The target is the DNA mismatch repair protein MutS from an unclassified Candidatus Omnitrophota bacterium, possibly a single domain of it: MNLKLDLHDIYSEGKQLEKALVDILSQAESKKAKMVEIIPGKGSGQLKKYVLRFLEKNYKGKYHRIEKDDKNWGRIFVHYRW

The starting antibody Fv, numbered sequentially along each chain, is: VH: QVQLKQSDAELVKPGASVKISCKASGYTFTYNPMHWVKQKPEQGLDWIGYIFDVVGTIKYNEKFKDKVTLTADKSSSTASMHLNSLTSEDSAVYFCKRDSLFNEYWGQGTTLTVSS VL: DILMTQSHKFMSTSVGDRVSITCKASQDVDTELAWYQQKPGRSPKVLIYSASSRATGVPDRFTGSGSGTDFTLTISNVQSEDLTDYFCQQSNKSPLTFGVGTKLELK

This is the structural model for those sequences.
Amino acid sequence: MNLKLDLHDIYSEGKQLEKALVDILSQAESKKAKMVEIIPGKGSGQLKKYVLRFLEKNYKGKYHRIEKDDKNWGRIFVHYRW
Amino acid sequence: QVQLKQSDAELVKPGASVKISCKASGYTFTYNPMHWVKQKPEQGLDWIGYIFDVVGTIKYNEKFKDKVTLTADKSSSTASMHLNSLTSEDSAVYFCKRDSLFNEYWGQGTTLTVSS
Amino acid sequence: DILMTQSHKFMSTSVGDRVSITCKASQDVDTELAWYQQKPGRSPKVLIYSASSRATGVPDRFTGSGSGTDFTLTISNVQSEDLTDYFCQQSNKSPLTFGVGTKLELK
Repeated sequence: MNLKLDLHDIYSEGKQLEKALVDILSQAESKKAKMVEIIPGKGSGQLKKYVLRFLEKNYKGKYHRIEKDDKNWGRIFVHYRW
Repeated sequence: QVQLKQSDAELVKPGASVKISCKASGYTFTYNPMHWVKQKPEQGLDWIGYIFDVVGTIKYNEKFKDKVTLTADKSSSTASMHLNSLTSEDSAVYFCKRDSLFNEYWGQGTTLTVSS
Repeated sequence: DILMTQSHKFMSTSVGDRVSITCKASQDVDTELAWYQQKPGRSPKVLIYSASSRATGVPDRFTGSGSGTDFTLTISNVQSEDLTDYFCQQSNKSPLTFGVGTKLELK
């Protein structure tokens, strides 16, 4: 199964970005998802860069690979192998 | 609103140990890394390390790895820094800081004085 | 460790002026650089994150620029409350490291 996290309003709604990331990645582990799609939304690309660094710093070894979709402008796909 | 309230100033003798605490409110405590920073007058700021409790990640600056132990307690929403074998070089203001892209929150600081 | 160098420990200015505070990294830190303001007896306050993004509630007169190794905090129309300490900090590589600070003072 595939999971999706859309972050495009996270700035304007004051939501806790890190909680959203932790929750979807925890759900991916518990449900043995094949992939998590993360949509950083509009902006200068800083949110996308932050998400990529967040995964590298805190989730190294917990996923198989990261795919970046430059054609769809900023999507991040976290792939798992169970 | 996010707040980080640190424990009171400490005056301790060399060789002792101390715990400095940082109590979080206004957000789900465990879902952000908590950083610790040391500030001495005229020597600037030193990054001590961070703890990211829900993920199980703790990282230390090598400079402090034998001095400091970082812990977190979800039930009390409190991060703590334990300093051992205190010397006068440990006298400083210590800050906790919540790591986030958009909003960075600092505790008020805890002054540690190590005096013989 | 990445050394963060702020070449001026002190800078003199006047209210209404434009001042630029510089920070140089010993290695490429991409855009993983923050600027902090600290008033005496207070905790640091983030002004700029990601080299050029203003933190919430920070006045427009504060601007950050640069990438790689050379970074600048510019304060336009300096106000009296701006006459305090400023630090840069890189977060590209562990350990996180700070500049020693620049004190902005009245000419």

All structures and binding effects described here are computed, not measured.

The first mutant carries light-chain Glu32→Ile in CDR-L1, where the glutamate lies against target Arg53 and forms a salt bridge with it. The binder is predicted to engage the target less readily. No reliable pose emerges, but isoleucine cannot pair with a positive charge, and losing that pairing is the likely cost.

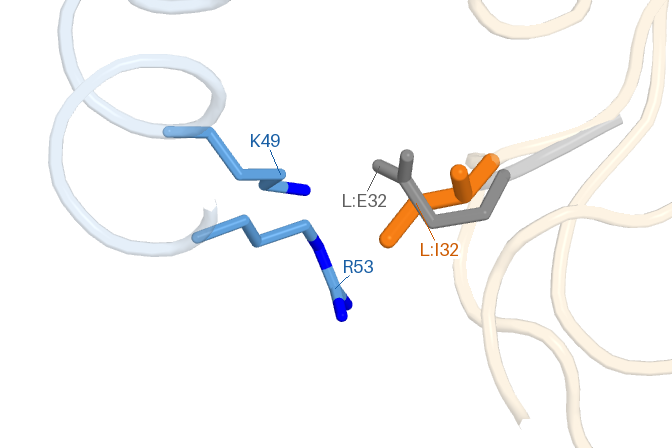
Light-chain Glu32→Ile, overlaid on the earlier pose near target Lys49 and Arg53, with the old side chain gray, the new one orange and target residues blue. Only one of the repeated predictions is pictured each time, with dashes for its possible hydrogen bonds; the text follows the consensus of the predictions, so the two can differ.

Heavy-chain Ser100→Tyr, in CDR-H3, replaces a serine that hydrogen-bonds to target Glu18. Predicted binding turns sharply downward. The complex cannot be modelled with confidence; plausibly a large ring does not fit where a short hydroxyl meets the carboxylate.

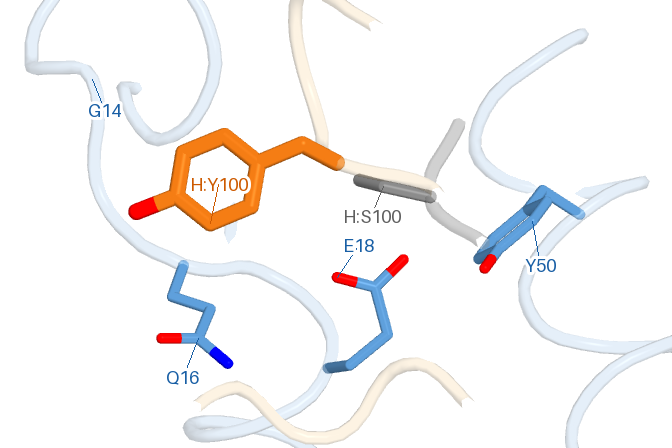
Heavy-chain Ser100→Tyr, overlaid on the earlier pose near target Gln16, Glu18 and Tyr50.

Light-chain Leu96, in CDR-L3, has no lasting contact with the target. With Leu96→Tyr, the modelled binder appears to hold the target more tightly, and the edit is kept. The tyrosine only grazes target Lys57, too little contact to explain the gain.

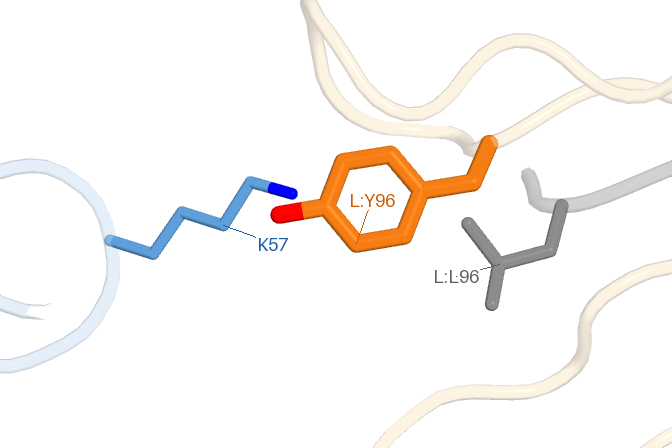
Light-chain Leu96→Tyr beside target Lys57.

Heavy-chain Pro33→Leu alters a CDR-H1 residue that just brushes target Asn58. The computed affinity falls far behind that of the best design so far. The mutant has no dependable pose. Since proline restricts the backbone, its value may lie in shaping the loop that presents heavy-chain Tyr31 and Asn32.

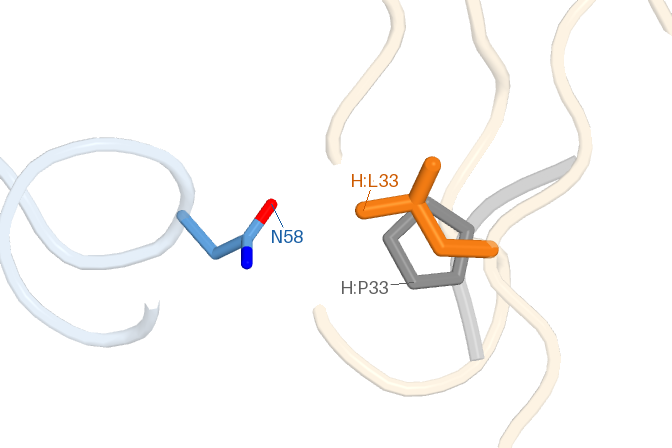
Heavy-chain Pro33→Leu, overlaid on the earlier pose near target Asn58.

Light-chain Ser53, in CDR-L2, hydrogen-bonds to target Gln46. For the Ser53→Tyr mutant, binding is expected to stay about the same, and serine remains. The tyrosine rests against Gln46 without the hydrogen bond, which suggests that neither kind of contact is decisive here.

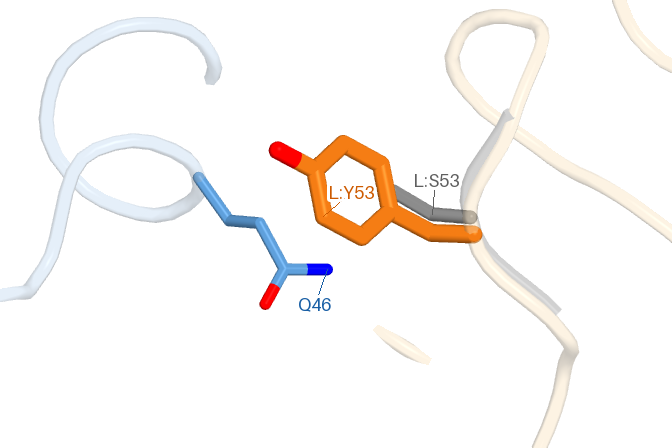
Light-chain Ser53→Tyr beside target Gln46.

Heavy-chain Tyr31, in CDR-H1, lies against Lys19 and Val22 on a target helix. Predicted binding after Tyr31→Arg is much weaker. No trustworthy pose results. The likely cost is the loss of tyrosine's particular fit, as a flexible, charged side chain is a poor substitute for a phenol ring.

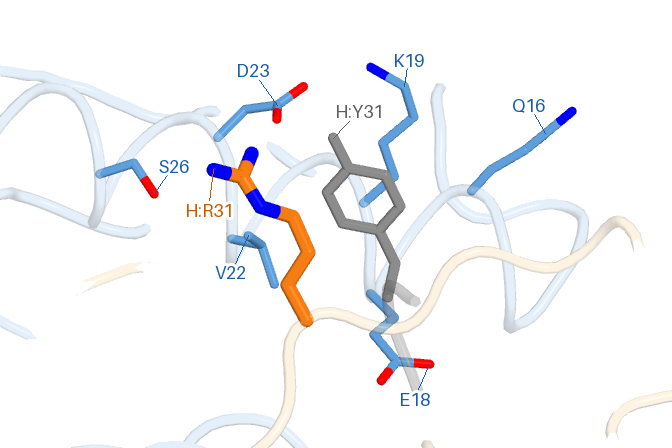
Heavy-chain Tyr31→Arg, overlooking target Glu18, Lys19, Val22 and Asp23.

Heavy-chain Val55→Leu lengthens a CDR-H2 side chain that currently contacts target Tyr59 and Lys62. The binder is now predicted to engage the target more readily, and the edit is carried forward. Leucine meets target Val22, Asn58 and Tyr59, so its extra reach probably fills this partly nonpolar patch better. Elsewhere, heavy-chain Tyr27 gains contact with target Gln16, while heavy-chain Tyr50 loses its hydrogen bonds to target Asn58 and the Lys57 backbone.

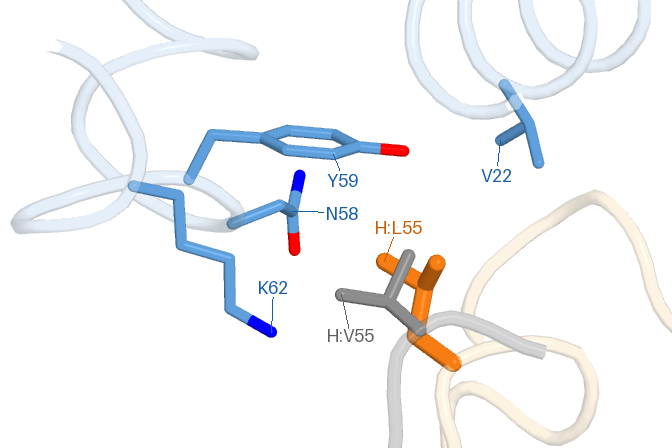
Heavy-chain Val55→Leu among target Val22, Asn58, Tyr59 and Lys62.

Heavy-chain Tyr31→Ser shrinks the residue that covers target Lys19 and Val22. The computed effect on binding is steeply downward. The pose is uncertain, but a hydroxyl on so short a side chain presumably cannot reproduce what tyrosine offers the helix.

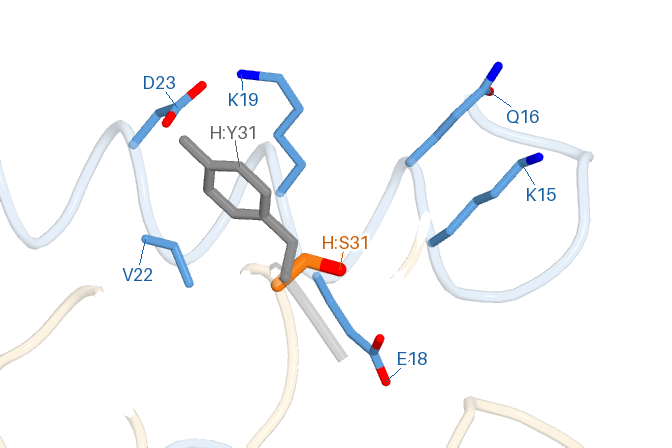
Heavy-chain Tyr31→Ser near target Glu18, Lys19 and Val22.

Light-chain Ser53 only skims target Gln46 in the best design so far. With Ser53→Thr, the modelled binder appears to hold on about as tightly, and the edit is set aside. Threonine hydrogen-bonds to Gln46, yet this contact seems to add little, perhaps because water satisfies the glutamine equally well.

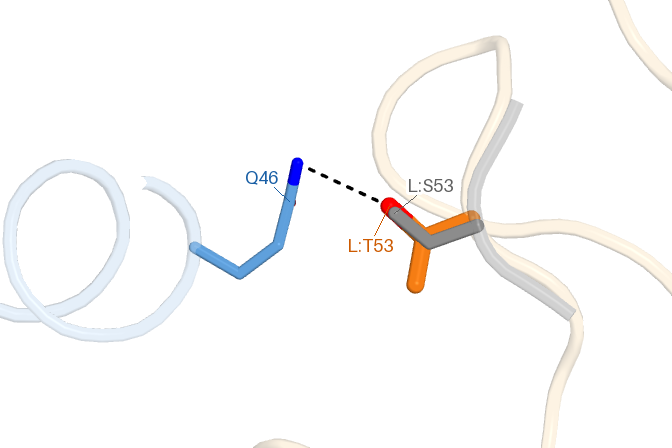
Light-chain Ser53→Thr beside target Gln46.

Heavy-chain Leu55→Arg places a charge at the position touching target Val22, Asn58 and Tyr59. The predicted affinity trails that of the best design so far by a wide margin. The mutant cannot be placed reliably. As valine and leucine are both accommodated, the patch probably favors a compact hydrocarbon over a long cation that is costly to strip of water.

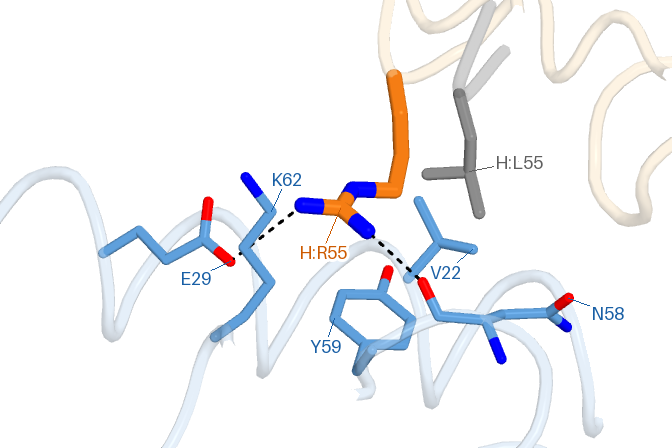
Heavy-chain Leu55→Arg near target Val22, Glu29, Asn58, Tyr59 and Lys62.

Heavy-chain Tyr31→Phe removes just the hydroxyl from the ring lying on target Lys19 and Val22. For this mutant, predicted binding deteriorates greatly. Phenylalanine keeps both contacts and also touches target Glu18, so the contacts do not account for the loss. Together with arginine and serine, it suggests that ring and hydroxyl are needed in combination, although no hydrogen-bond partner for the hydroxyl is evident.

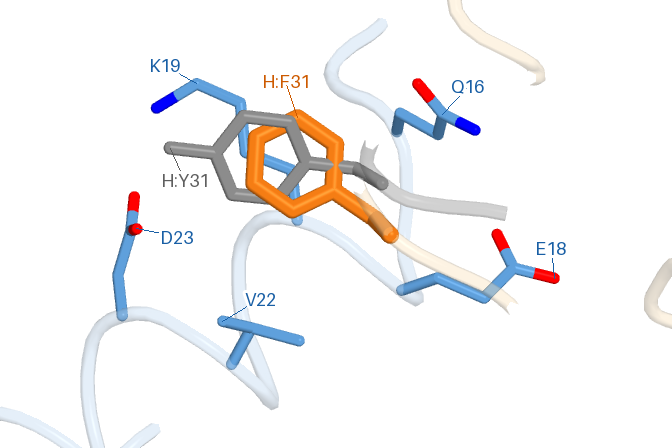
Heavy-chain Tyr31→Phe beside target Glu18, Lys19 and Val22.

Heavy-chain Asn32, in CDR-H1, hydrogen-bonds to target Gln16 and Glu18 and rests against the latter. Binding after Asn32→Phe is computed to be far weaker. The ring touches both residues but hydrogen-bonds to neither. Target Gln16 also loses its contact with heavy-chain Tyr27 and its hydrogen bond to the heavy-chain Thr28 backbone. Nonpolar bulk seems to disrupt a small polar network.

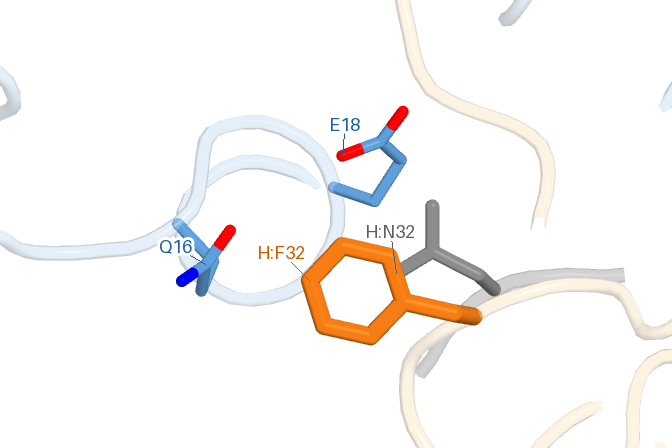
Heavy-chain Asn32→Phe beside target Gln16 and Glu18.

Light-chain Ser50→Ala removes a CDR-L2 hydroxyl that hydrogen-bonds to target Gln46. The binder is predicted to engage the target much as before, and serine stays. Alanine makes only a glancing contact with target Arg53, again implying that hydrogen bonds to Gln46 are dispensable.

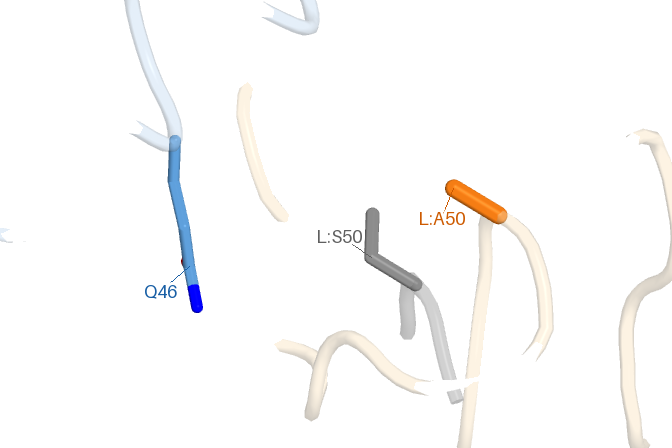
Light-chain Ser50→Ala near target Gln46.

Heavy-chain Leu101→Phe enlarges a CDR-H3 residue that sits against target Leu47 and Tyr50. Predicted binding moves upward, and the edit is adopted. Phenylalanine keeps those contacts, adds target Leu17 and Gln46, and hydrogen-bonds through its backbone to target Glu18. The broader ring probably fills the largely hydrophobic space between these helices more completely.

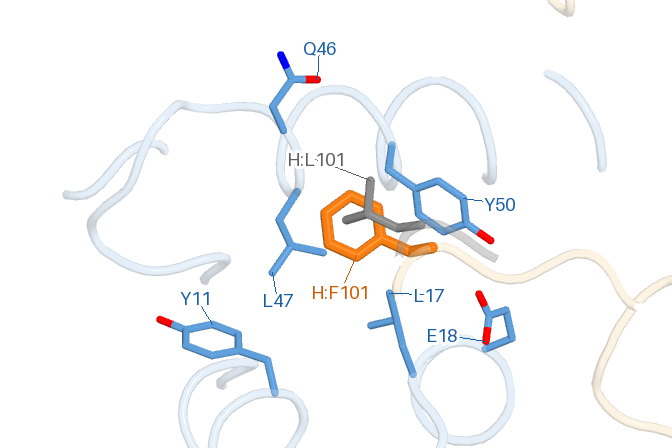
Heavy-chain Leu101→Phe among target Leu17, Glu18, Gln46, Leu47 and Tyr50.

The neighboring heavy-chain Phe102 contacts target Tyr11 and Leu17. With Phe102→Tyr, the modelled binder appears to bind about as tightly, so phenylalanine is retained. Tyrosine stays against Tyr11 but no longer meets Leu17. The shared ring seems sufficient, with no evident benefit from the hydroxyl.

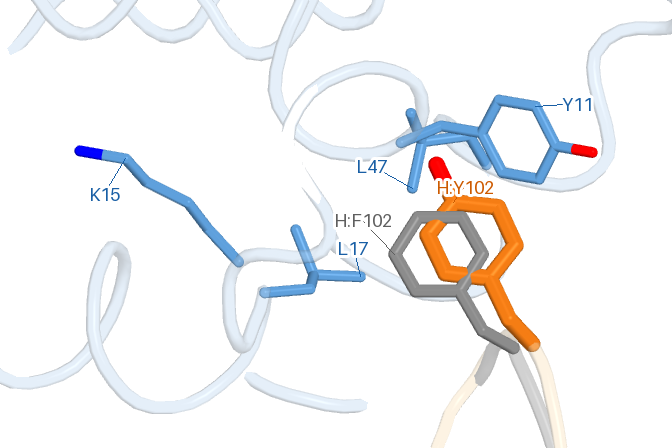
Heavy-chain Phe102→Tyr near target Tyr11 and Leu17.

Heavy-chain Ser100→Glu exchanges the hydroxyl bonded to target Glu18 for a carboxylate. The expected affinity falls below that of the best design so far. Glutamate makes only faint contact with target Glu18 and Tyr50, and like charges may repel. Both this and the tyrosine result point to a need for a small hydrogen-bond donor.

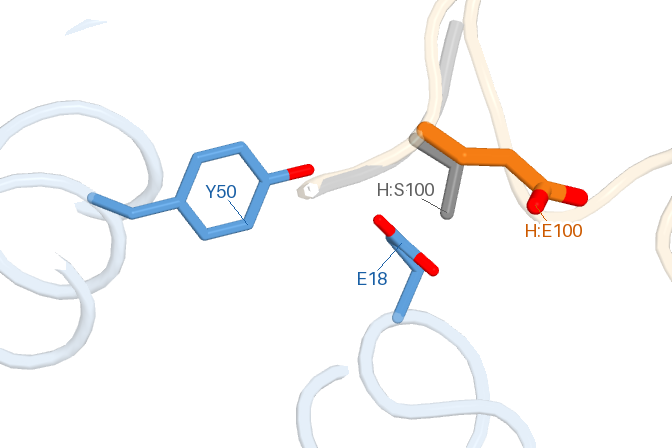
Heavy-chain Ser100→Glu near target Glu18 and Tyr50.

Light-chain Tyr96→Glu replaces the ring that grazes target Lys57. For this mutant, predicted binding persists essentially unchanged, and tyrosine stays. Glutamate finds no stable target contact, even with the lysine. Target Arg53 gains a salt bridge to light-chain Asp30 but loses hydrogen bonds to the backbones of light-chain Ser91 and Asn92, changes that may offset each other. The earlier gain at position 96 therefore seems not to require a ring.

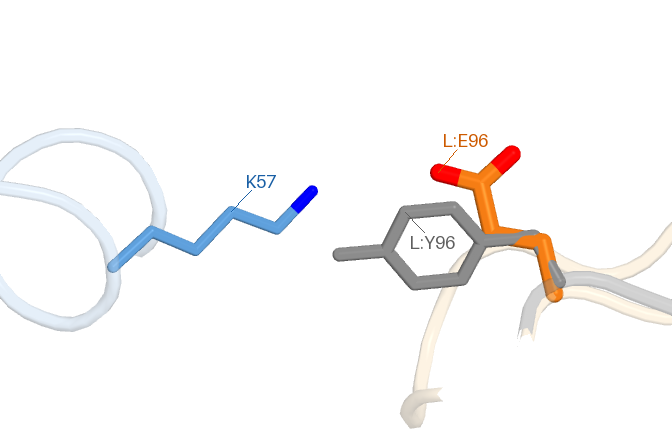
Light-chain Tyr96→Glu near target Lys57.

The best design overall combines light-chain Leu96→Tyr with heavy-chain Val55→Leu and Leu101→Phe. It is predicted to bind far better than the starting antibody, although its modelled interface is only moderately certain.

Its sequence is: VH: QVQLKQSDAELVKPGASVKISCKASGYTFTYNPMHWVKQKPEQGLDWIGYIFDVLGTIKYNEKFKDKVTLTADKSSSTASMHLNSLTSEDSAVYFCKRDSFFNEYWGQGTTLTVSS VL: DILMTQSHKFMSTSVGDRVSITCKASQDVDTELAWYQQKPGRSPKVLIYSASSRATGVPDRFTGSGSGTDFTLTISNVQSEDLTDYFCQQSNKSPYTFGVGTKLELK

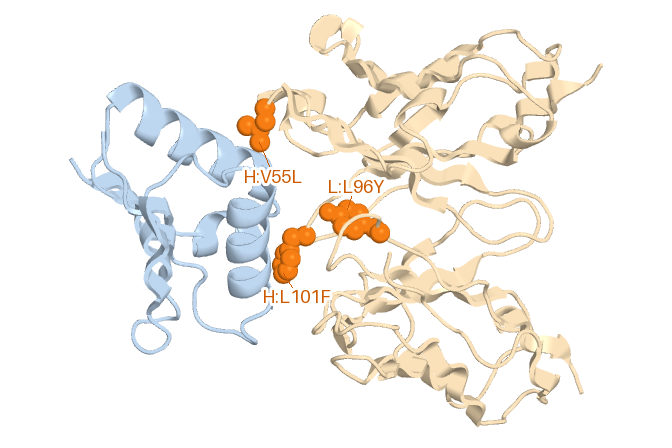
The final complex, with the target pale blue, the binder pale orange and side chains that differ from the start as orange spheres.

The predictions favor a binder that fills two largely nonpolar patches while preserving the polar contacts around them. Phenylalanine suits heavy-chain position 101, against target Leu17, Leu47 and Tyr50, with either phenylalanine or tyrosine at 102 against target Tyr11. Leucine suits heavy-chain position 55, by target Asn58 and Tyr59, where arginine should be avoided.

Around target Gln16, Glu18, Lys19 and Val22, the predictions are stricter. They favor small hydrogen-bond donors at heavy-chain Asn32 and Ser100, tyrosine specifically at 31, and proline at 33, probably for loop shape. Bulky rings at 32 or 100, and an acid at 100, are disfavored.

On the light chain, the models favor keeping acidic Glu32 opposite target Arg53, beside the untested salt bridge from light-chain Asp30 to target Lys49. Light-chain position 96 does better with tyrosine than with leucine, and about equally well with glutamate, for reasons the contacts leave open. Light-chain positions 50 and 53, facing target Gln46, tolerate the substitutions tried but offer no predicted gain.